The binder covers a patch of helix and loop on a HAD family hydrolase from Candidatus Micrarchaeota. One helix presents a tyrosine among acidic side chains, and beside it lie loop leucines and the end of another helix, with a methionine and exposed backbone.

Target sequence: MRFKAVLFDWDGTLYDSIDTSFKIYGELFKKYANLNLTCDYFRETFIVNYHKYYAMHGIPENKWEEVDNHWLKRFHEMEGEIHLFAGVKEMLKEIYEKKIRIGLVSNGTGGRIKKEMRKNVIYDYFTAVITDDEIKDFKPNPIGVQEALKAIKVEASDALYVGDMLEDVQAGKNAGTSTAAVTWGAHSLERLRPAKPDYILNSVPELLKFL

Starting nanobody: EVQLVESGGGLVQAGDSLRLSCTASGRTSSIKTMAWFRQAPGKEREFVSVIVLKFGITDYADSVRGRFSISADSAKNTVYLQMNSLKPEDTAVYYCAVSDEYVLSKYLLEKLFDHWGQGTQVTVSS

Here is the predicted structure of the unmutated complex.
Amino acid sequence: MRFKAVLFDWDGTLYDSIDTSFKIYGELFKKYANLNLTCDYFRETFIVNYHKYYAMHGIPENKWEEVDNHWLKRFHEMEGEIHLFAGVKEMLKEIYEKKIRIGLVSNGTGGRIKKEMRKNVIYDYFTAVITDDEIKDFKPNPIGVQEALKAIKVEASDALYVGDMLEDVQAGKNAGTSTAAVTWGAHSLERLRPAKPDYILNSVPELLKFL
Amino acid sequence: EVQLVESGGGLVQAGDSLRLSCTASGRTSSIKTMAWFRQAPGKEREFVSVIVLKFGITDYADSVRGRFSISADSAKNTVYLQMNSLKPEDTAVYYCAVSDEYVLSKYLLEKLFDHWGQGTQVTVSS
Repeated sequence: MRFKAVLFDWDGTLYDSIDTSFKIYGELFKKYANLNLTCDYFRETFIVNYHKYYAMHGIPENKWEEVDNHWLKRFHEMEGEIHLFAGVKEMLKEIYEKKIRIGLVSNGTGGRIKKEMRKNVIYDYFTAVITDDEIKDFKPNPIGVQEALKAIKVEASDALYVGDMLEDVQAGKNAGTSTAAVTWGAHSLERLRPAKPDYILNSVPELLKFL
Repeated sequence: EVQLVESGGGLVQAGDSLRLSCTASGRTSSIKTMAWFRQAPGKEREFVSVIVLKFGITDYADSVRGRFSISADSAKNTVYLQMNSLKPEDTAVYYCAVSDEYVLSKYLLEKLFDHWGQGTQVTVSS
């Protein structure tokens, strides 16, 4: 057994939500910043620290709570169209059956994410779920990964952190884990490669080859 | 290690046009955003215009929108500011600035820009 634990990001890694999120960002930046931006722009420029992202695009701090609430409302209205990536549930079951511990580390809204996990009947596979309920700091700060490792009781050197953004790879490295980047999420391979992930995954089942 | 050289400033009359240029050299591969700022005598430096190089997406301060146009020639690592219908209140030192981040807003803060040129004087007489 190469790893004793696997830690995952949510949106863009396990949950096929990125295209919906970028549609909503298009609406938000038009409304709050008078910018007409495309999904291709968001795919190239998006960062995990979405409050910094608002600031970079001219949304002042006193509007951030309003913008976050607007995003959550719109995301909820569209959630019926969003599913796990194909093969994710089967992959999680296989990891669980191998007695490898599973954790979630996301900067997203905990109420939403935990509800989505329960709706897809995967919540009970996870030993730890770390979201914005538990941590304030955005990736690449390693604190979320470190809290998950503490809860799972596994050393960073025995864990693999899997994500779809540059900041995920950086957070895993900063915490001392092995890192895998997935190519089906928010960041392109071009953005991911310079972070030097230990593994690059082009499909969900491919992860099982490294376990 | 990035050097920025502005040119094209000068003395002109109200209503005239002027074109500024700024050429980046050195370690330029990480530059994502280029901008123009200006500082009038006794005032704080203020945003004028910005371009996100990869997408060609631009924005402008309200005071210059419709009169100024920013563009870039990526082959030459050069950004231009075409200034039309100049007014005496456009008199300032104009600075070129660059960022390694995607920055696109009329609320831009100077701290988001990593490297600055020495500036070029534009004086508009009435």

Residues are numbered sequentially along each chain, without an antibody numbering scheme. All structures and binding effects here are computational predictions, and none comes from an experiment.

At the start, the binder's CDR2 lays Phe55 on target Asp40, Tyr41 and Glu44, and Ile57 on Leu37 and Tyr41, while Lys54 forms a salt bridge with Glu44. In CDR3, Tyr102 rests on target Glu44 and Thr45, Leu104 on Leu35, Ser105 on His57 and Tyr107 on Gly58. Binder Glu101 pairs with target Lys52.

## Trial 1: positions 102, 104 and 105

Y102R+L104Q+S105N ranks lower than the starting design, which is kept. Binder Tyr102 had packed against target Glu44 and Thr45 and hydrogen-bonded to Glu44, while Leu104 covered Leu35 and bonded to Met56 through the backbone. The variant has no reliable pose. Trading a ring and a leucine for flexible polar chains plausibly costs packing, though the loss of Ser105, which lay against target His57, may also matter.

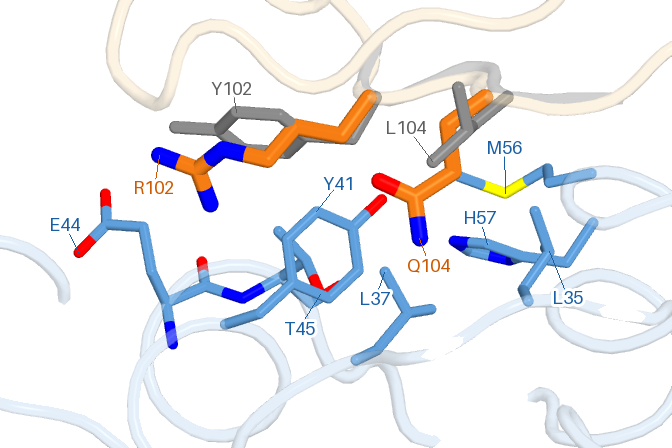
Y102R and L104Q, laid onto the earlier pose near target Leu35, Glu44, Thr45 and Met56, with old side chains gray, new ones orange and target residues blue. These views use one predicted model apiece and draw its polar contacts as dashes; some don't hold up in repeat predictions, and the text doesn't count them.

## Trial 2: positions 30, 107 and 113

S30G+Y107L+F113M is predicted to be advantageous and becomes the best design so far. Binder position 107 gives up its contact with target Gly58, and positions 30 and 113 have no lasting contact before or after. Elsewhere, binder Glu101 exchanges its salt bridge to Lys52 for packing on Met56, and Ser105 gains hydrogen bonds to the backbone of target Ala55 and Met56. CDR3 seems to settle against the helix end, though no single mutation can be credited.

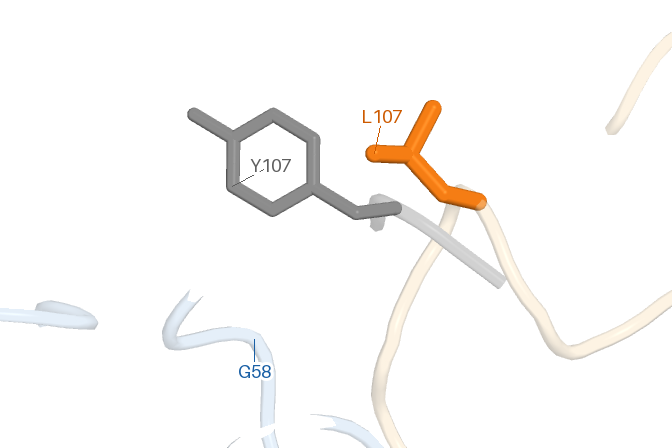
Y107L beside target Gly58.

## Trial 3: positions 109, 112 and 114

With L109F+L112A+D114A, computed binding goes down, and the mutations are dropped. None of these CDR3 residues was in steady contact with the target, yet the model can no longer place the binder with confidence. They may support the loop's shape from behind.

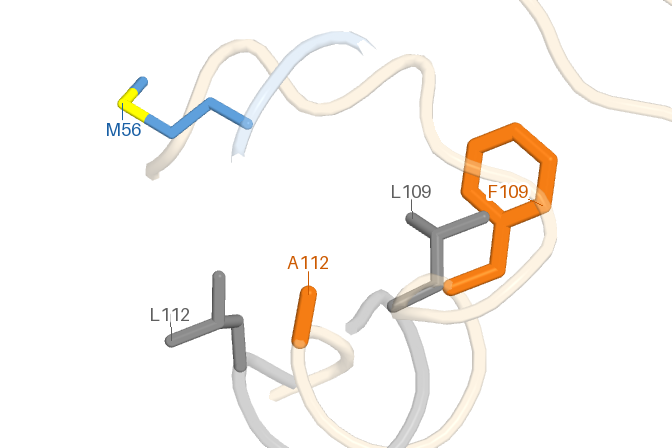
L112A and L109F, shown with target Met56.

## Trial 4: positions 56, 103 and 107

G56S+V103I+L107V ranks better and is carried forward. Binder residue 103 only grazes target Met56, whether valine or isoleucine, and positions 56 and 107 stay out of steady contact. The contacts do not explain the gain.

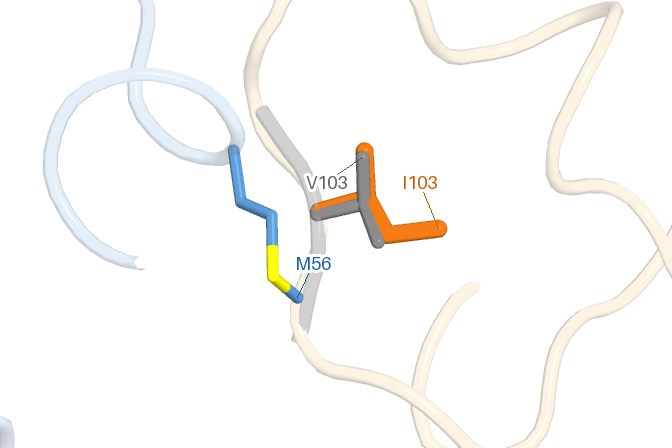
V103I next to target Met56.

## Trial 5: positions 56, 103 and 109

Predicted binding is weaker with S56G+I103V+L109F, so the trial 4 design stays. The mutated positions relate to the target as before, but binder Glu101 stops packing against Met56. Undoing two of the previous mutations could be responsible, as could Phe109, which also appeared in trial 3.

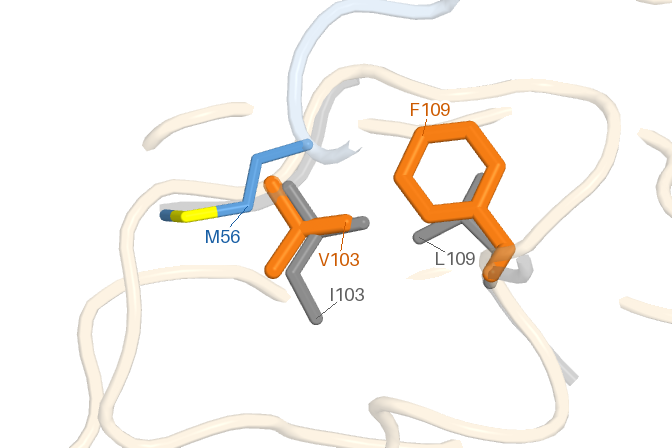
I103V and L109F, shown with target Met56.

## Trial 6: positions 55, 102 and 105

F55H+Y102S+S105P is predicted to be severely damaging and is discarded. No dependable pose remains. Binder Phe55 and Tyr102 had covered the target helix from Asp40 to Thr45; histidine is more polar than the first, and serine far smaller than the second. Ser105 had hydrogen-bonded to target Ala55 and Met56, and proline has no backbone NH to donate. Any of these changes could contribute.

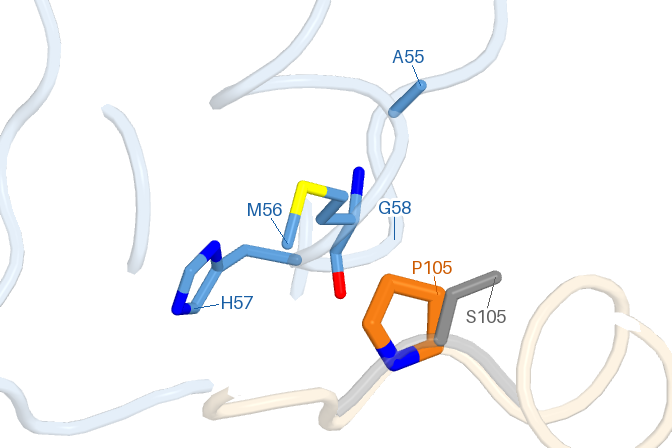
S105P, laid onto the earlier pose beside target Ala55, Met56, His57 and Gly58.

## Trial 7: position 33

T33V alone ranks higher, making it the best design so far. This CDR1 residue has no steady target contact in either form, and the mutation swaps a hydroxyl for a methyl group. In CDR2, Ile57 now packs on target Leu37, as it did at the start, and Asp59 meets Leu35, while Lys54 loses its packing on Glu44 but keeps the salt bridge. Valine may help indirectly by adjusting how the neighbouring loops sit.

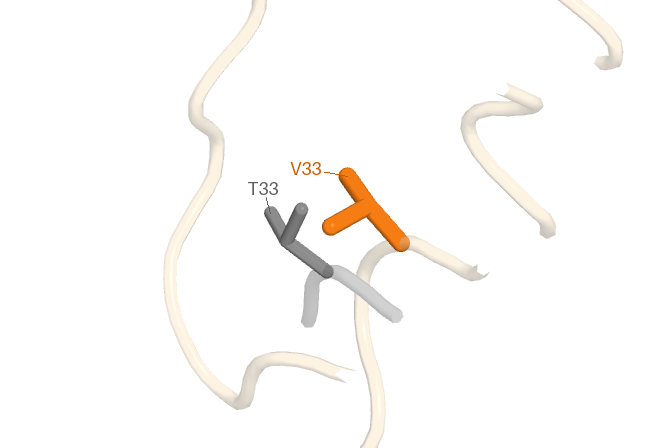
T33V, with no target residue close enough to draw.

## Trial 8: positions 102, 105 and 108

Computed binding falls sharply with Y102E+S105A+L108V, which is set aside. The pose becomes uncertain. By this stage binder Tyr102 packs on target Tyr41, Glu44 and Thr45, so glutamate both removes a ring and probably puts a negative charge near Glu44. The smaller Ala105 and Val108 may also loosen the packing that Ser105 had on target Met56 and Leu108 on Ala55.

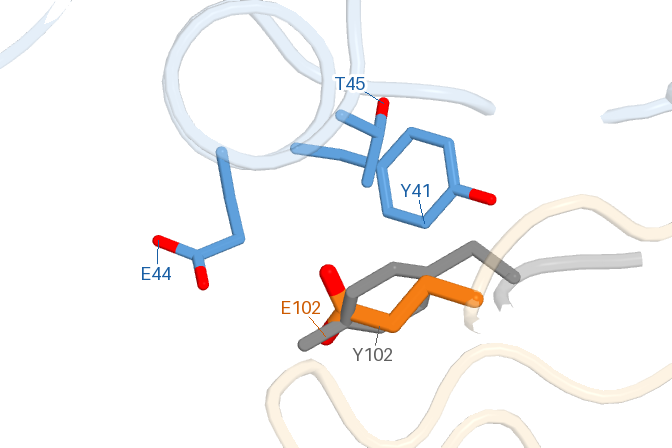
Y102E, laid onto the earlier pose by target Tyr41, Glu44 and Thr45.

## Trial 9: position 110

E110L is predicted to be tolerated, ranking about level, and is not adopted. Neither glutamate nor leucine at this CDR3 position holds a contact with the target, which fits the small effect of removing the charge.

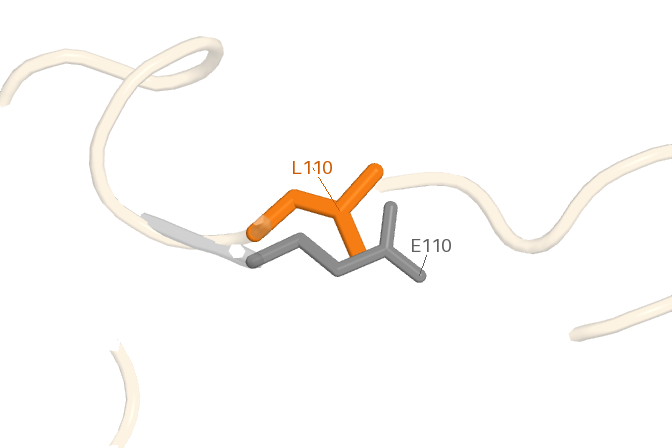
E110L, with no target residue within drawing range.

## Trial 10: position 53

L53P leaves the ranking essentially unchanged, and the trial 7 design remains. Binder residue 53 makes no steady target contact in either form. CDR2 apparently accommodates proline's restricted backbone here, directly beside Lys54.

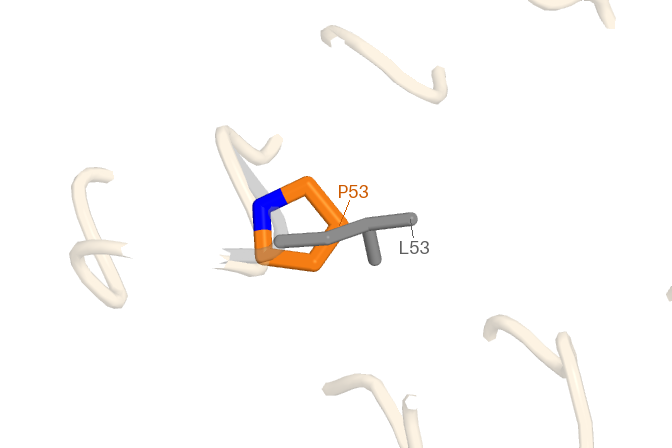
L53P, with no target residue near enough to show.

## Trial 11: positions 55, 102 and 108

F55L+Y102K+L108F ranks far worse and is not kept. The variant lacks a trustworthy pose. Both binder rings that lay on target Tyr41 and Glu44 are gone, and a bulkier side chain replaces Leu108 at target Ala55. Lysine could in principle pair with Glu44, but its charge does not rescue this combination.

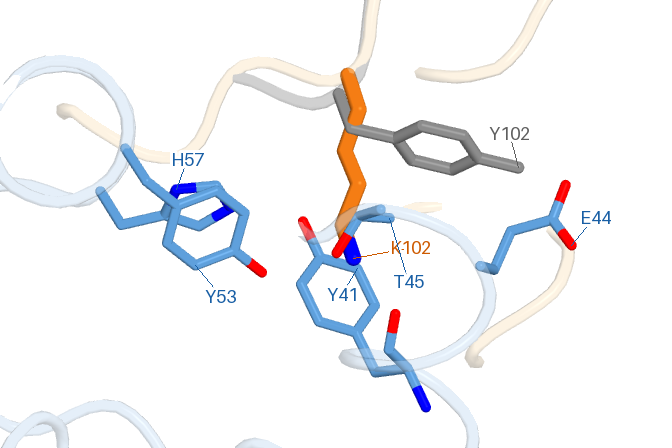
Y102K, laid onto the earlier pose among target Tyr41, Glu44, Thr45, Tyr53 and His57.

## Trial 12: positions 57, 102 and 104

Predicted binding is much weaker for I57F+Y102V+L104Y, so it is dropped. Binder Ile57 had fitted against target Leu37 and Tyr41, and Leu104 against Leu35 and His57. Rings may crowd these sites, while valine probably cannot span the surface that Tyr102 covered. With no well-defined pose, these remain inferences.

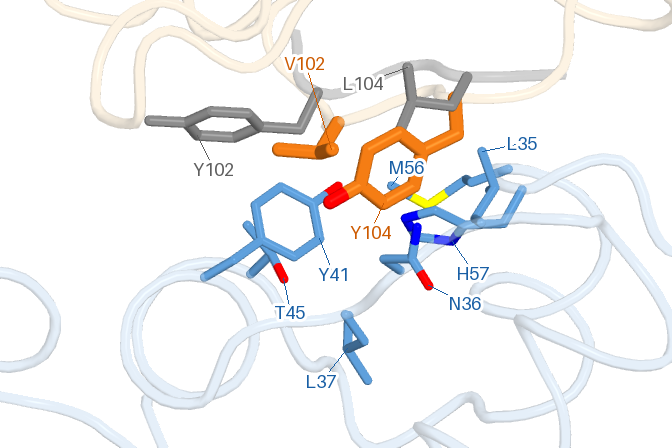
L104Y and Y102V near target Leu35, Tyr41, Thr45, Met56 and His57.

## Trial 13: positions 102, 104 and 105

Y102L+L104P+S105G ranks far lower, leaving the best design so far in place. Its pose is unresolved. Binder Leu104 and Ser105 had both bonded to the backbone of target Met56, an arrangement that depends on loop geometry. Proline removes a donor and glycine adds flexibility, so the pairing is probably disturbed just as position 102 loses its ring.

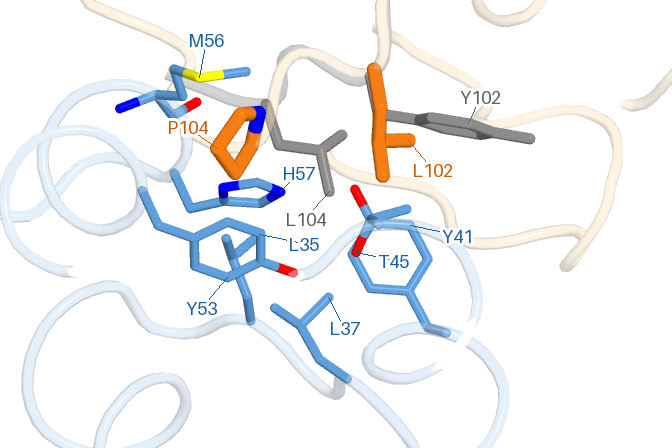
L104P and Y102L, laid onto the earlier pose near target Leu35, Tyr41, Thr45 and Met56.

## Trial 14: position 108

L108W is predicted to be damaging and is rejected. Binder Leu108 packs against target Ala55, whereas tryptophan only brushes it. The larger side chain thus makes less contact, suggesting that its rigid ring fits poorly at this edge of the site.

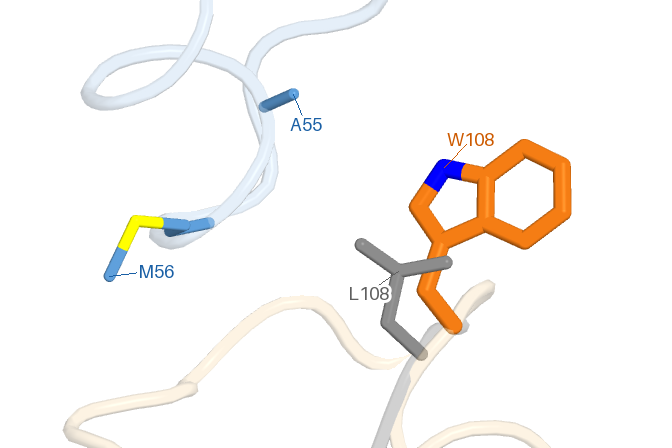
L108W beside target Ala55 and Met56.

## Trial 15: position 54

K54L sends computed binding steeply down, and lysine stays. Leucine cannot form the salt bridge that binder Lys54 made with target Glu44, and the binder no longer docks in a convincing pose. As a lone mutation, this is good evidence that the lysine matters, most likely through its charge.

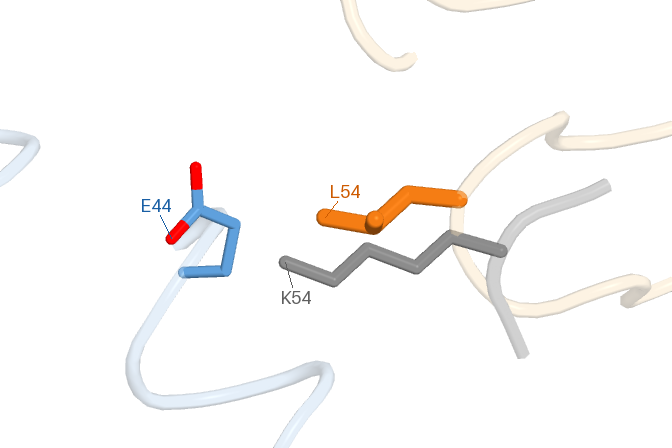
K54L next to target Glu44.

## Trial 16: positions 52, 102 and 104

V52I+Y102F+L104Y ranks much worse and is discarded. No clear pose emerges. Binder Val52 had packed on target Tyr41, where isoleucine adds bulk, and Tyr104 again puts a ring at the leucine's site by target Leu35 and His57. Phe102 keeps its ring and loses only the hydroxyl, but the accompanying mutations obscure whether that matters.

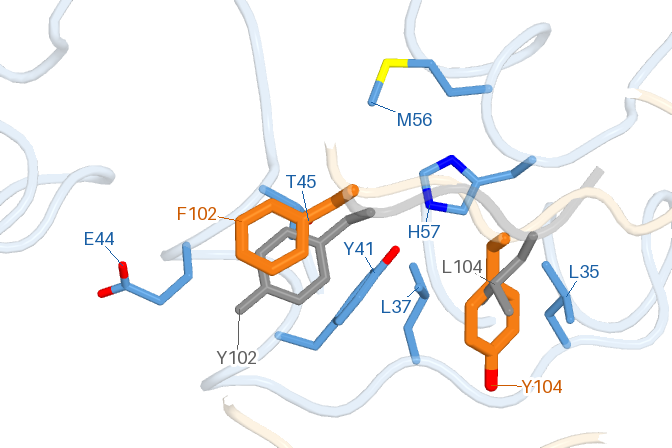
L104Y and Y102F near target Leu35, Tyr41, Glu44, Thr45 and His57.

## Trial 17: positions 53, 99 and 110

With L53P+S99I+E110L, predicted binding is stronger, and all three mutations are kept. None of these binder positions contacts the target steadily, before or after. L53P and E110L were each neutral alone, which points to S99I or to an effect of the combination. Isoleucine might firm up the base of CDR3, but the contacts offer no explanation.

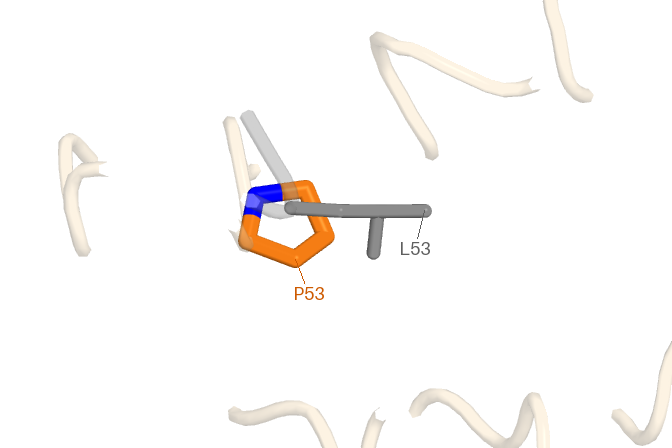
L53P, with no target residue close enough to appear.

## What the target wants

The trial 17 design is the best overall. It ranks far higher than the start, with a moderately confident predicted interface, and carries S30G+T33V+L53P+G56S+S99I+V103I+Y107V+E110L+F113M.

Final nanobody: EVQLVESGGGLVQAGDSLRLSCTASGRTSGIKVMAWFRQAPGKEREFVSVIVPKFSITDYADSVRGRFSISADSAKNTVYLQMNSLKPEDTAVYYCAVIDEYILSKVLLLKLMDHWGQGTQVTVSS

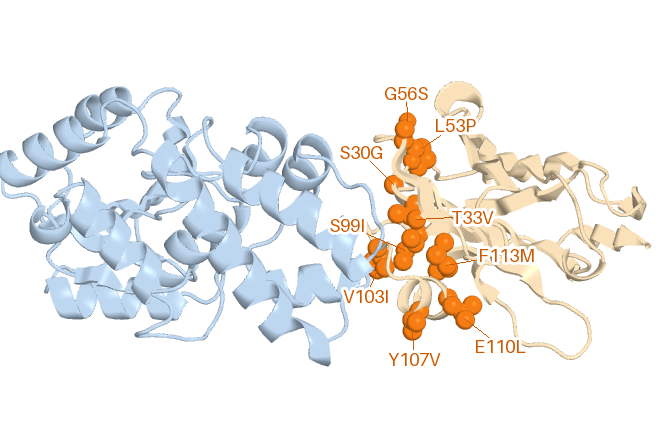
The whole final complex, with the target pale blue, the binder pale orange and side chains that differ from the start as orange spheres.

The predictions favor keeping the central contacts and varying the residues around them, since every gain comes from positions that end up with little or no target contact.

On the target helix, they favor a positive side chain at binder position 54 to pair with Glu44, and aromatic rings at 55 and 102 to cover Asp40, Tyr41, Glu44 and Thr45. The target's loop leucines suit aliphatic partners, with binder Ile57 on Leu37 and Leu104 on Leu35, where Asp59 also packs. At the end of the other helix, Leu104 and the small Ser105 supply backbone hydrogen bonds to target Met56.

The clearest things to avoid are leucine in place of Lys54 and tryptophan at 108, each tested alone. Every variant that replaces Phe55, Ile57, Tyr102, Leu104 or Ser105 also ranks lower, but always with several mutations at once, so the individual preferences are less certain. With that caveat, the predictions favor keeping both rings, avoiding extra bulk at 57 and 104, and leaving proline out of the stretch that pairs with Met56.